A phenylalanine on a helix of the target, a DUF1492 domain-containing protein, sits among aromatic and basic side chains at the site examined here. The binder is a helical minibinder of 92 residues. All structures and binding changes described below are predictions from a computational model, not observations.

Target sequence: MELDAKEYLKQVYKIDLSIKALEMEIEELNALAEGGSINYDERVQTSGRASTESIMCMIVDNKSKLYDMLINKLRLKVEISDKIYKIADSKYSEIYQSLLFNRYILCMEWDKMAEEMGYSKRRLFELHGNALESFRKCNS

Starting binder sequence: MSPLGLAIGKANLERAIAVAREILAAGKSTDKTLFELGKAVDGISDAVKPSKETDDELWDFMFKVEDNENLEETFSKIKEIMERAIKEYANQ

Co-folded model of the target and the binder:
């Protein structure tokens, strides 16, 4: 058993945090670009037009880099999500897929999952273990 | 109250304590130790049949073990709940 399915699926939460951070950085650069022509007003000494153009080039270059990183994060998230849908079981495939999607993609709390899926906590705990085992087998 | 049920409950408590010590020594649960712990908790639930509220509380802490959340405190709570369930069963 070399694949740790739970740790693999837990990557999605960290990917979502990264996506949010990257989106915020891009928005900050967008805001800076909108104010770039007025940066002069906040300085006692003007740095001239060449300095303003150098700042705008840095913004464009940094933003391009951030978009590349964002797209790569989104692709990884899709790849992980697609592996959930590879779960195939003659009887439980939809239950296992929904359970892992709710927990690891939607980051739903255990109490809410038990309530919404209509399972006791005991049954949910059992089904979760079985879903991870099925995930591991179908993605090996 | 069944004396056999009580004995099975106590045996499963000792099993849970042993697995908990293994998890604490490792610093995290694994699929194998979670399975063994789950069997012990299932065994107590079947043997002493706690109320739904007590059973839900017990399994809520089992999910904390699944997530490796505050393991020492979590196992202290699991032990307390299991001991309470056994004691209540013994008094029926």
């Amino acid at each position: 058993m070399e694949l740790d399915a739970k740790e693999y699926l837990k990557q999605v939460y960290k990917i979502d945090l990264s996506i949010k951070a990257l989106e915020m950085e891009i928005e900050e650069l967008n805001a800076l670009a909108e104010g770039g022509s007025i940066n002069y007003d906040e300085r006692v000494q003007t740095s001239g037009r060449a300095s303003t153009e150098s700042i705008m080039c840095m913004i464009v270059d940094n933003k391009s880099k951030l978009y590349d990183m964002l797209i790569n994060k989104l692709r990884l998230k899709v790849e992980i999500s697609d592996k959930i849908y590879k779960i195939a079981d003659s009887k439980y495939s939809e239950i296992y897929q929904s359970l892992l999607f709710n927990r690891y993609i939607l980051c739903m709390e255990w109490d809410k999952m038990a309530e919404e899926m209509g399972y006791s906590k005991r049954r949910l705990f059992e089904l979760h273990g079985n879903a991870l085992e099925s995930f591991r087998k179908c993605n090996s | 109250m069944s004396p056999l049920g009580l004995a099975i409950g106590k045996a499963n408590l000792e099993r849970a304590i042993a697995v908990a010590r293994e998890i604490l020594a490792a610093g995290k649960s694994t699929d194998k130790t979670l399975f063994e712990l789950g069997k012990a908790v299932d065994g107590i639930s079947d043997a002493v049949k706690p109320s739904k509220e007590t059973d839900d509380e017990l399994w809520d802490f089992m999910f904390k073990v699944e997530d490796n959340e505050n393991l020492e405190e979590t196992f202290s709570k699991i032990k307390e709940i299991m001991e309470r369930a056994i004691k209540e069963y013994a008094n029926q």

That phenylalanine is the target's F125. In the starting complex, W59, M62 and F63 on the binder's helix 3 pack against it, while acidic residues on helices 2 and 3 pair with nearby lysines and arginines of the target. Each step makes one or more substitutions in the incumbent, the best design so far, and is judged against it.

The first step is S29W: a much worse binder, by prediction. The binder's S29 lies in a loop and only grazes the target's K6. With tryptophan there, the model cannot place the binder with confidence. A large indole may not fit where the loop approaches the target, although the slight original contact offers little evidence of the cause.

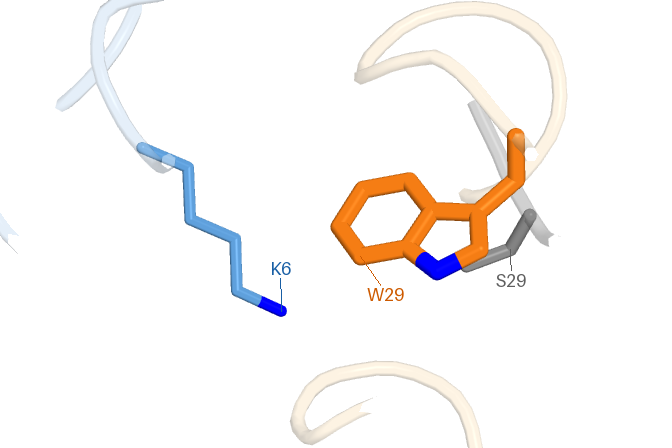
S29W is shown near the target's K6, with the old side chain in gray, the new one in orange and target residues in blue. In every panel, a dashed line is a polar contact in that particular model; a bond that most other predictions lack is treated as absent in the text.

Against the target, the E66Q variant is predicted to perform far worse than the incumbent. On binder helix 3, E66 forms a salt bridge and a backbone hydrogen bond with the target's K6 and packs against its H128. Glutamine keeps roughly the same shape but has no charge, and no reliable complex emerges. It may give up the ion pair without offering enough nonpolar surface in exchange.

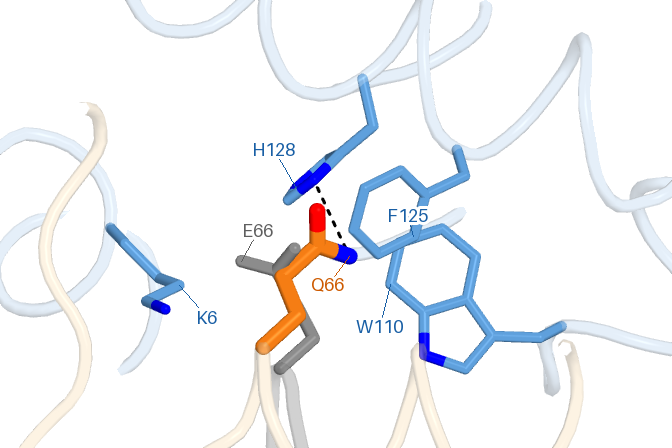
E66Q is shown with the target's K6, W110, F125 and H128.

Compared with the incumbent, the binder carrying D60Y shows a large gain in predicted affinity. D60, on helix 3, forms a salt bridge with the target's K121 but also lies close to the like charge of the target's D111. Tyrosine gives up both interactions and packs against K121. Relief of repulsion or contact with the lysine's hydrocarbon stem could contribute in this particular background. D60Y is carried forward.

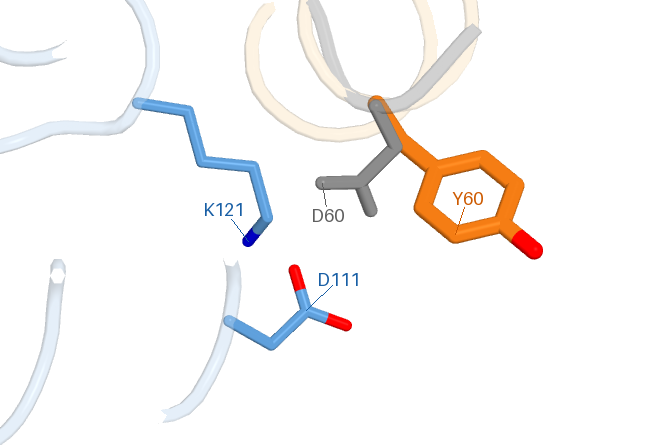
D60Y is shown with the target's D111 and K121.

Next is D42S: a better binder in the model. The aspartate on binder helix 2 makes a salt bridge and a backbone hydrogen bond with the target's R122, whereas serine only brushes R122 and the target's E126. Lost contacts do not readily explain a gain. Possibly a neutral side chain is more comfortable near the acidic E126, with the binder's D46 still available to pair with R122. D42S joins the incumbent.

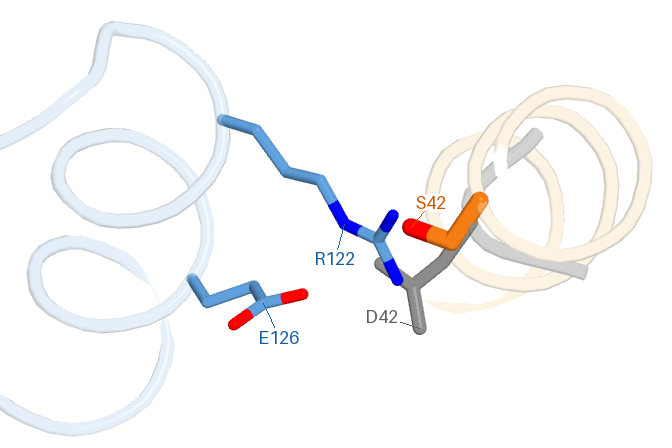
D42S is shown with the target's R122 and E126.

The E66H variant is expected to bind far more weakly than the incumbent. Histidine keeps the backbone hydrogen bond to the target's K6 and packs against K6, W110 and H128, and the binder's S29 gains a hydrogen bond to K6. The salt bridge, however, is gone. A rigid, polar ring may be poor compensation for it, even though it touches more of the target.

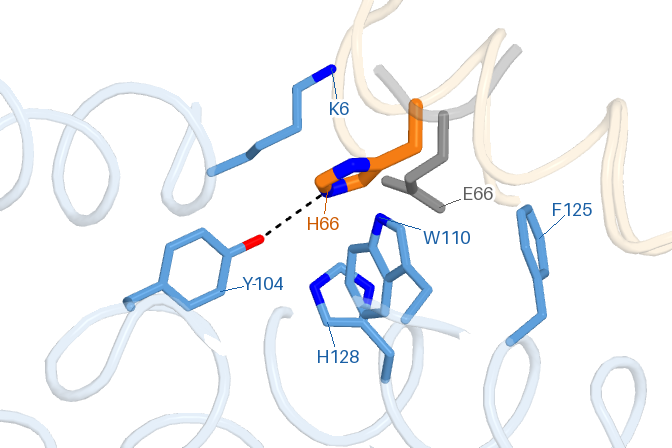
E66H is shown with the target's K6, Y104, W110, F125 and H128.

Relative to the incumbent, the binder carrying W59V shows a large loss of computed affinity. W59, on helix 3, rests against the target's K121, R122 and F125, and the valine variant has no dependable bound arrangement. A short, branched side chain probably cannot span the phenyl ring and the two long basic side chains. Valine is also less favorable in a helix.

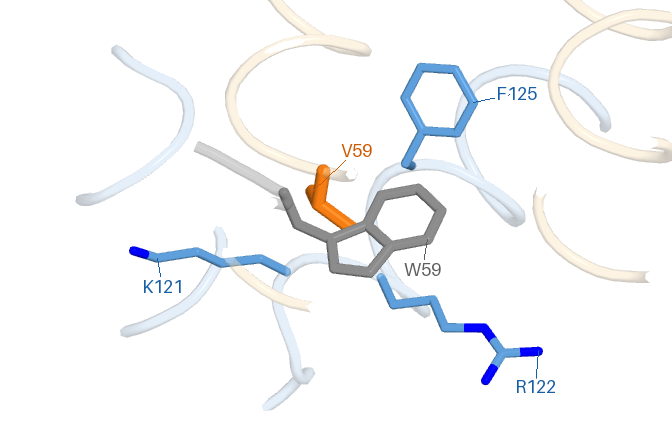
W59V is shown with the target's K121, R122 and F125.

The following step is W59F+E66L+E83R: a better binder, as modelled. F59 preserves the tryptophan's packing on the target's K121, R122 and F125. L66 loses the salt bridge to the target's K6 but keeps the backbone hydrogen bond, and it packs against K6, W110, F125 and H128. Position 83, on binder helix 4, has no lasting target contact before or after. Elsewhere, the binder's S29 gains a backbone hydrogen bond to K6, and its D31 gains packing and a backbone hydrogen bond with the target's D4.

Leucine plausibly suits the largely aromatic surroundings of position 66, and a charge there is evidently not essential. No substitution is tested alone, so the gain belongs to the set, and all three are carried forward.

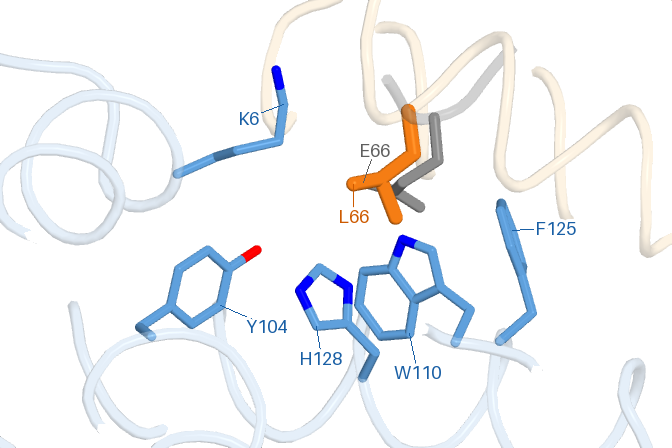
E66L is shown with the target's K6, Y104, W110, F125 and H128.

Against the target, the L66M variant is predicted to perform worse than the incumbent. Methionine keeps the backbone hydrogen bond to the target's K6 and packs on the same residues as leucine, so the contacts do not explain the difference. Its more flexible chain may fit less snugly or cost more to hold in place.

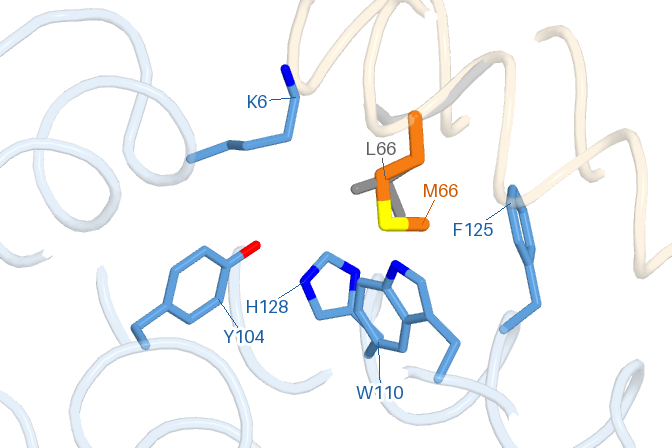
L66M is shown with the target's K6, Y104, W110, F125 and H128.

In comparison to the incumbent, the binder carrying D55H shows a steep fall in predicted affinity. D55, on helix 3, makes only marginal contact with the target's R122, yet the histidine variant cannot be placed reliably. So faint a contact does not account for the result, though negative charge may matter near this basic patch even without a steady salt bridge.

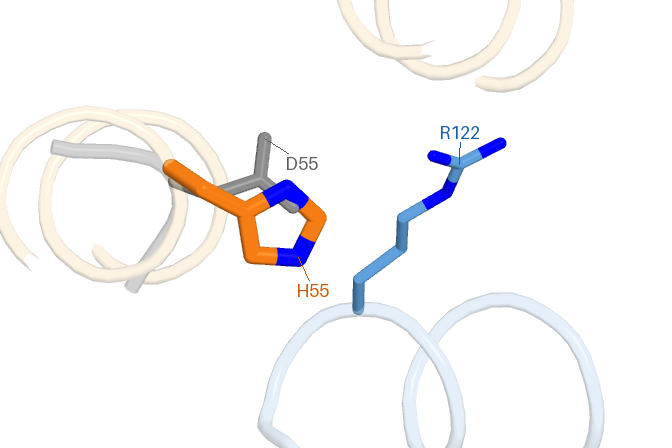
D55H is shown near the target's R122, with the variant laid onto the incumbent's pose.

Next comes S42D+L66V+D67Q: a much worse binder, by prediction. In the incumbent, S42 now hydrogen bonds to the target's E126, and L66 packs between the target's K6 and its aromatic residues. D67, on helix 3, forms a salt bridge with the target's R103 and a hydrogen bond to its W110. The variant yields no trustworthy complex. Returning an acid beside E126, shortening the leucine and neutralizing D67 could each do harm, and their effects cannot be separated.

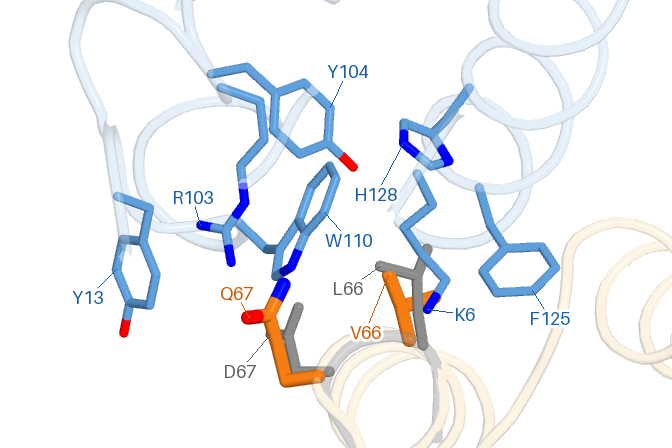
L66V and D67Q are shown with the target's K6, Y13, R103, Y104, W110, F125 and H128, with the variant laid onto the incumbent's pose.

The D67L variant is computed to perform far worse than the incumbent. Leucine can neither pair with the target's R103 nor accept a hydrogen bond from its W110, and the model finds no convincing way to seat the binder. Position 67 therefore appears to need its carboxylate, although the neighboring position accommodates leucine.

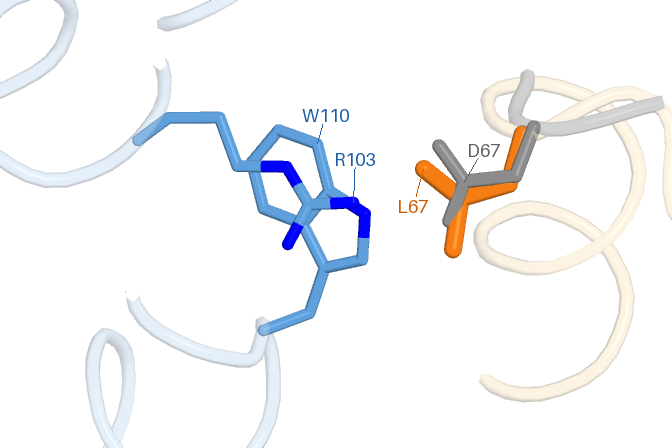
D67L is shown with the target's R103 and W110, with the variant laid onto the incumbent's pose.

Compared with the incumbent, the binder carrying Y60S shows essentially no change in predicted affinity. Serine replaces the tyrosine's packing on the target's K121 with a hydrogen bond to the same residue. The ring thus seems dispensable in this background. With no gain from the substitution, Y60 stays.

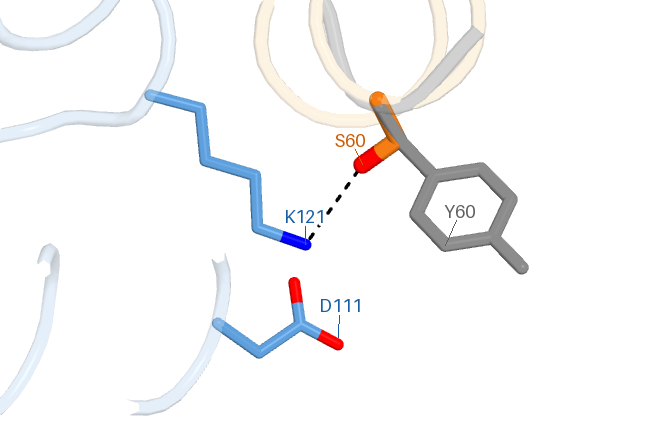
Y60S is shown with the target's D111 and K121.

The next step is T30K: a much worse binder in the model. T30, in the binder loop before helix 2, just reaches the target's D4. Lysine might in principle pair with that acid, but the variant has no well-defined position on the target. Repulsion from the target's K6 and K10 or a disturbed loop could be responsible; the contacts do not settle the matter.

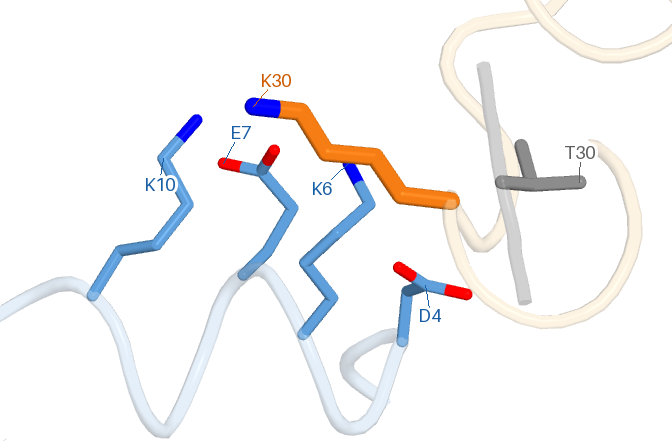
T30K is shown with the target's D4, K6, E7 and K10, with the variant laid onto the incumbent's pose.

Against the target, the Y60D variant is predicted to perform on par with the incumbent. This reversion restores both the salt bridge to the target's K121 and the unfavorable proximity to its D111, while the binder's D56 gains packing on K121. The large earlier advantage of tyrosine does not recur, perhaps because the substitutions adopted since then make the interface less dependent on position 60. The incumbent keeps Y60.

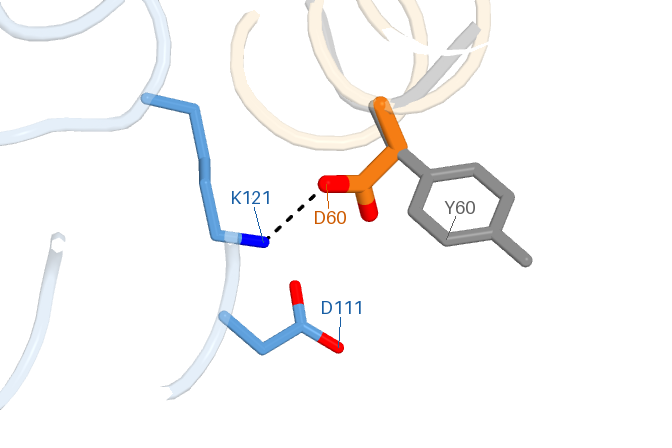
Y60D is shown with the target's D111 and K121.

Relative to the incumbent, the binder carrying F59D shows a loss of computed affinity. Aspartate still touches the target's K121 and R122 and forms a salt bridge with R122, but it no longer packs on F125. The surrounding contacts rearrange. The binder's D55 gains a salt bridge to R122, its S45 hydrogen bonds to that arginine, and its L34 reaches F125. Meanwhile, the binder's S42, D46 and Y60 lose their contacts with E126, R122 and K121, respectively. The new polar interactions apparently do not repay these losses.

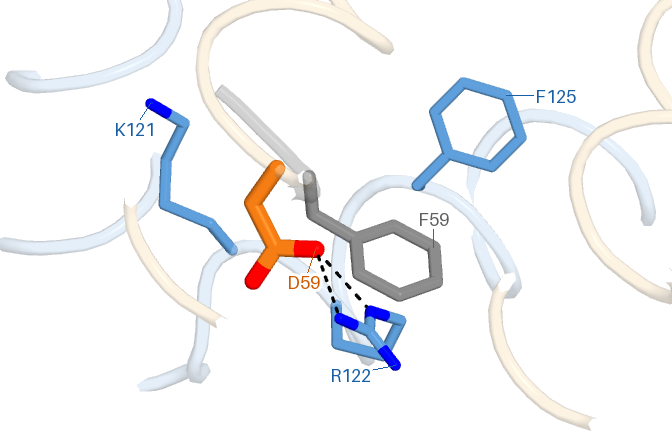
F59D is shown with the target's K121, R122 and F125.

Then comes F59I+F63Y+N68K: a much worse binder, as modelled. I59 packs on the target's K121 and R122 but misses F125. On the same helix, Y63 retains the phenylalanine's packing on the target's W110, K121 and F125 and adds hydrogen bonds to the backbone of K121 and F125, but it loses L124. In the following loop, N68 lightly touches the target's K6, E7 and K10, whereas K68 makes no persistent contact.

The binder's D55 gains a salt bridge to R122, but S29 loses its backbone hydrogen bond to K6, Y60 its packing on K121, and L66 its packing on K6. Poorer nonpolar packing is a plausible cause, though no single substitution can be blamed.

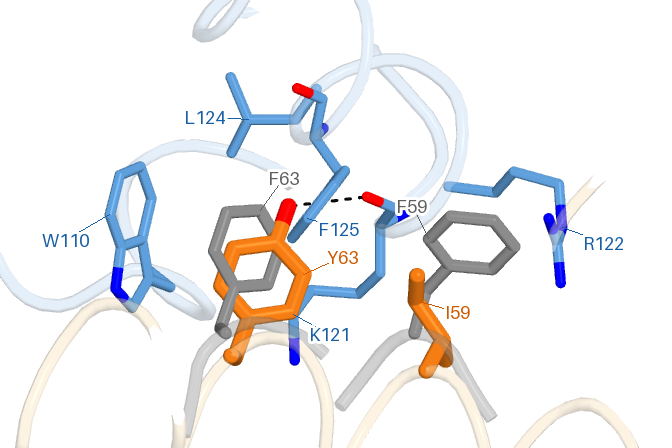
F59I and F63Y are shown with the target's W110, K121, R122, L124 and F125.

The I44V+Y60D+N70D variant is expected to bind about as well as the incumbent. Position 44 on binder helix 2 and position 70 in a loop have no stable target contact in either form. D60 again pairs with the target's K121 near its D111, and the binder's D56 again packs on K121. The result matches Y60D alone, suggesting that the other two substitutions have little net effect. None is retained.

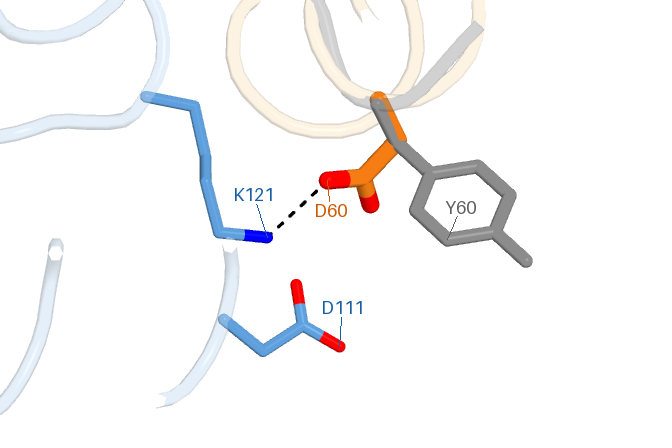
Y60D is shown with the target's D111 and K121.

The best design overall carries D42S+W59F+D60Y+E66L+E83R. It is predicted to bind far better than the starting design, and its interface is modelled with confidence.

Final binder sequence: MSPLGLAIGKANLERAIAVAREILAAGKSTDKTLFELGKAVSGISDAVKPSKETDDELFYFMFKVLDNENLEETFSKIKEIMRRAIKEYANQ

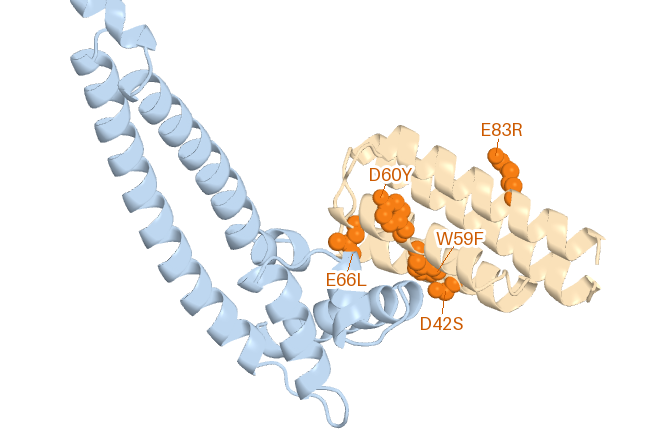
The final complex is shown with the target in pale blue, the binder in pale orange and the side chains that differ from the start as orange spheres.

For this target, the predictions favor a nonpolar face on binder helix 3, with positions 59, 62, 63 and 66 gathered around the target's F125. Position 59 does best with an aromatic ring that also spans the target's K121 and R122; designs with valine, aspartate or isoleucine there all fare worse. M62 and F63 complete the packing, with F63 reaching the target's W110 and L124, though neither is varied alone. At position 66, leucine is preferred to methionine, and glutamine and histidine are poor replacements for the original glutamate.

Around this core, the predictions favor aspartate at position 67, facing the target's R103 and W110, and a small neutral serine at position 42, beside the target's E126. The binder's D46 supplies a salt bridge to R122, and its S29, D31 and L34 meet the target's D4 to K6 segment. Position 60 is permissive in the final background, accepting tyrosine, serine or aspartate. The changes to avoid are those that strip the ring from position 59 or the acid from position 67, along with tryptophan at 29, lysine at 30 and histidine at 55, where lightly contacting residues prove sensitive in the model.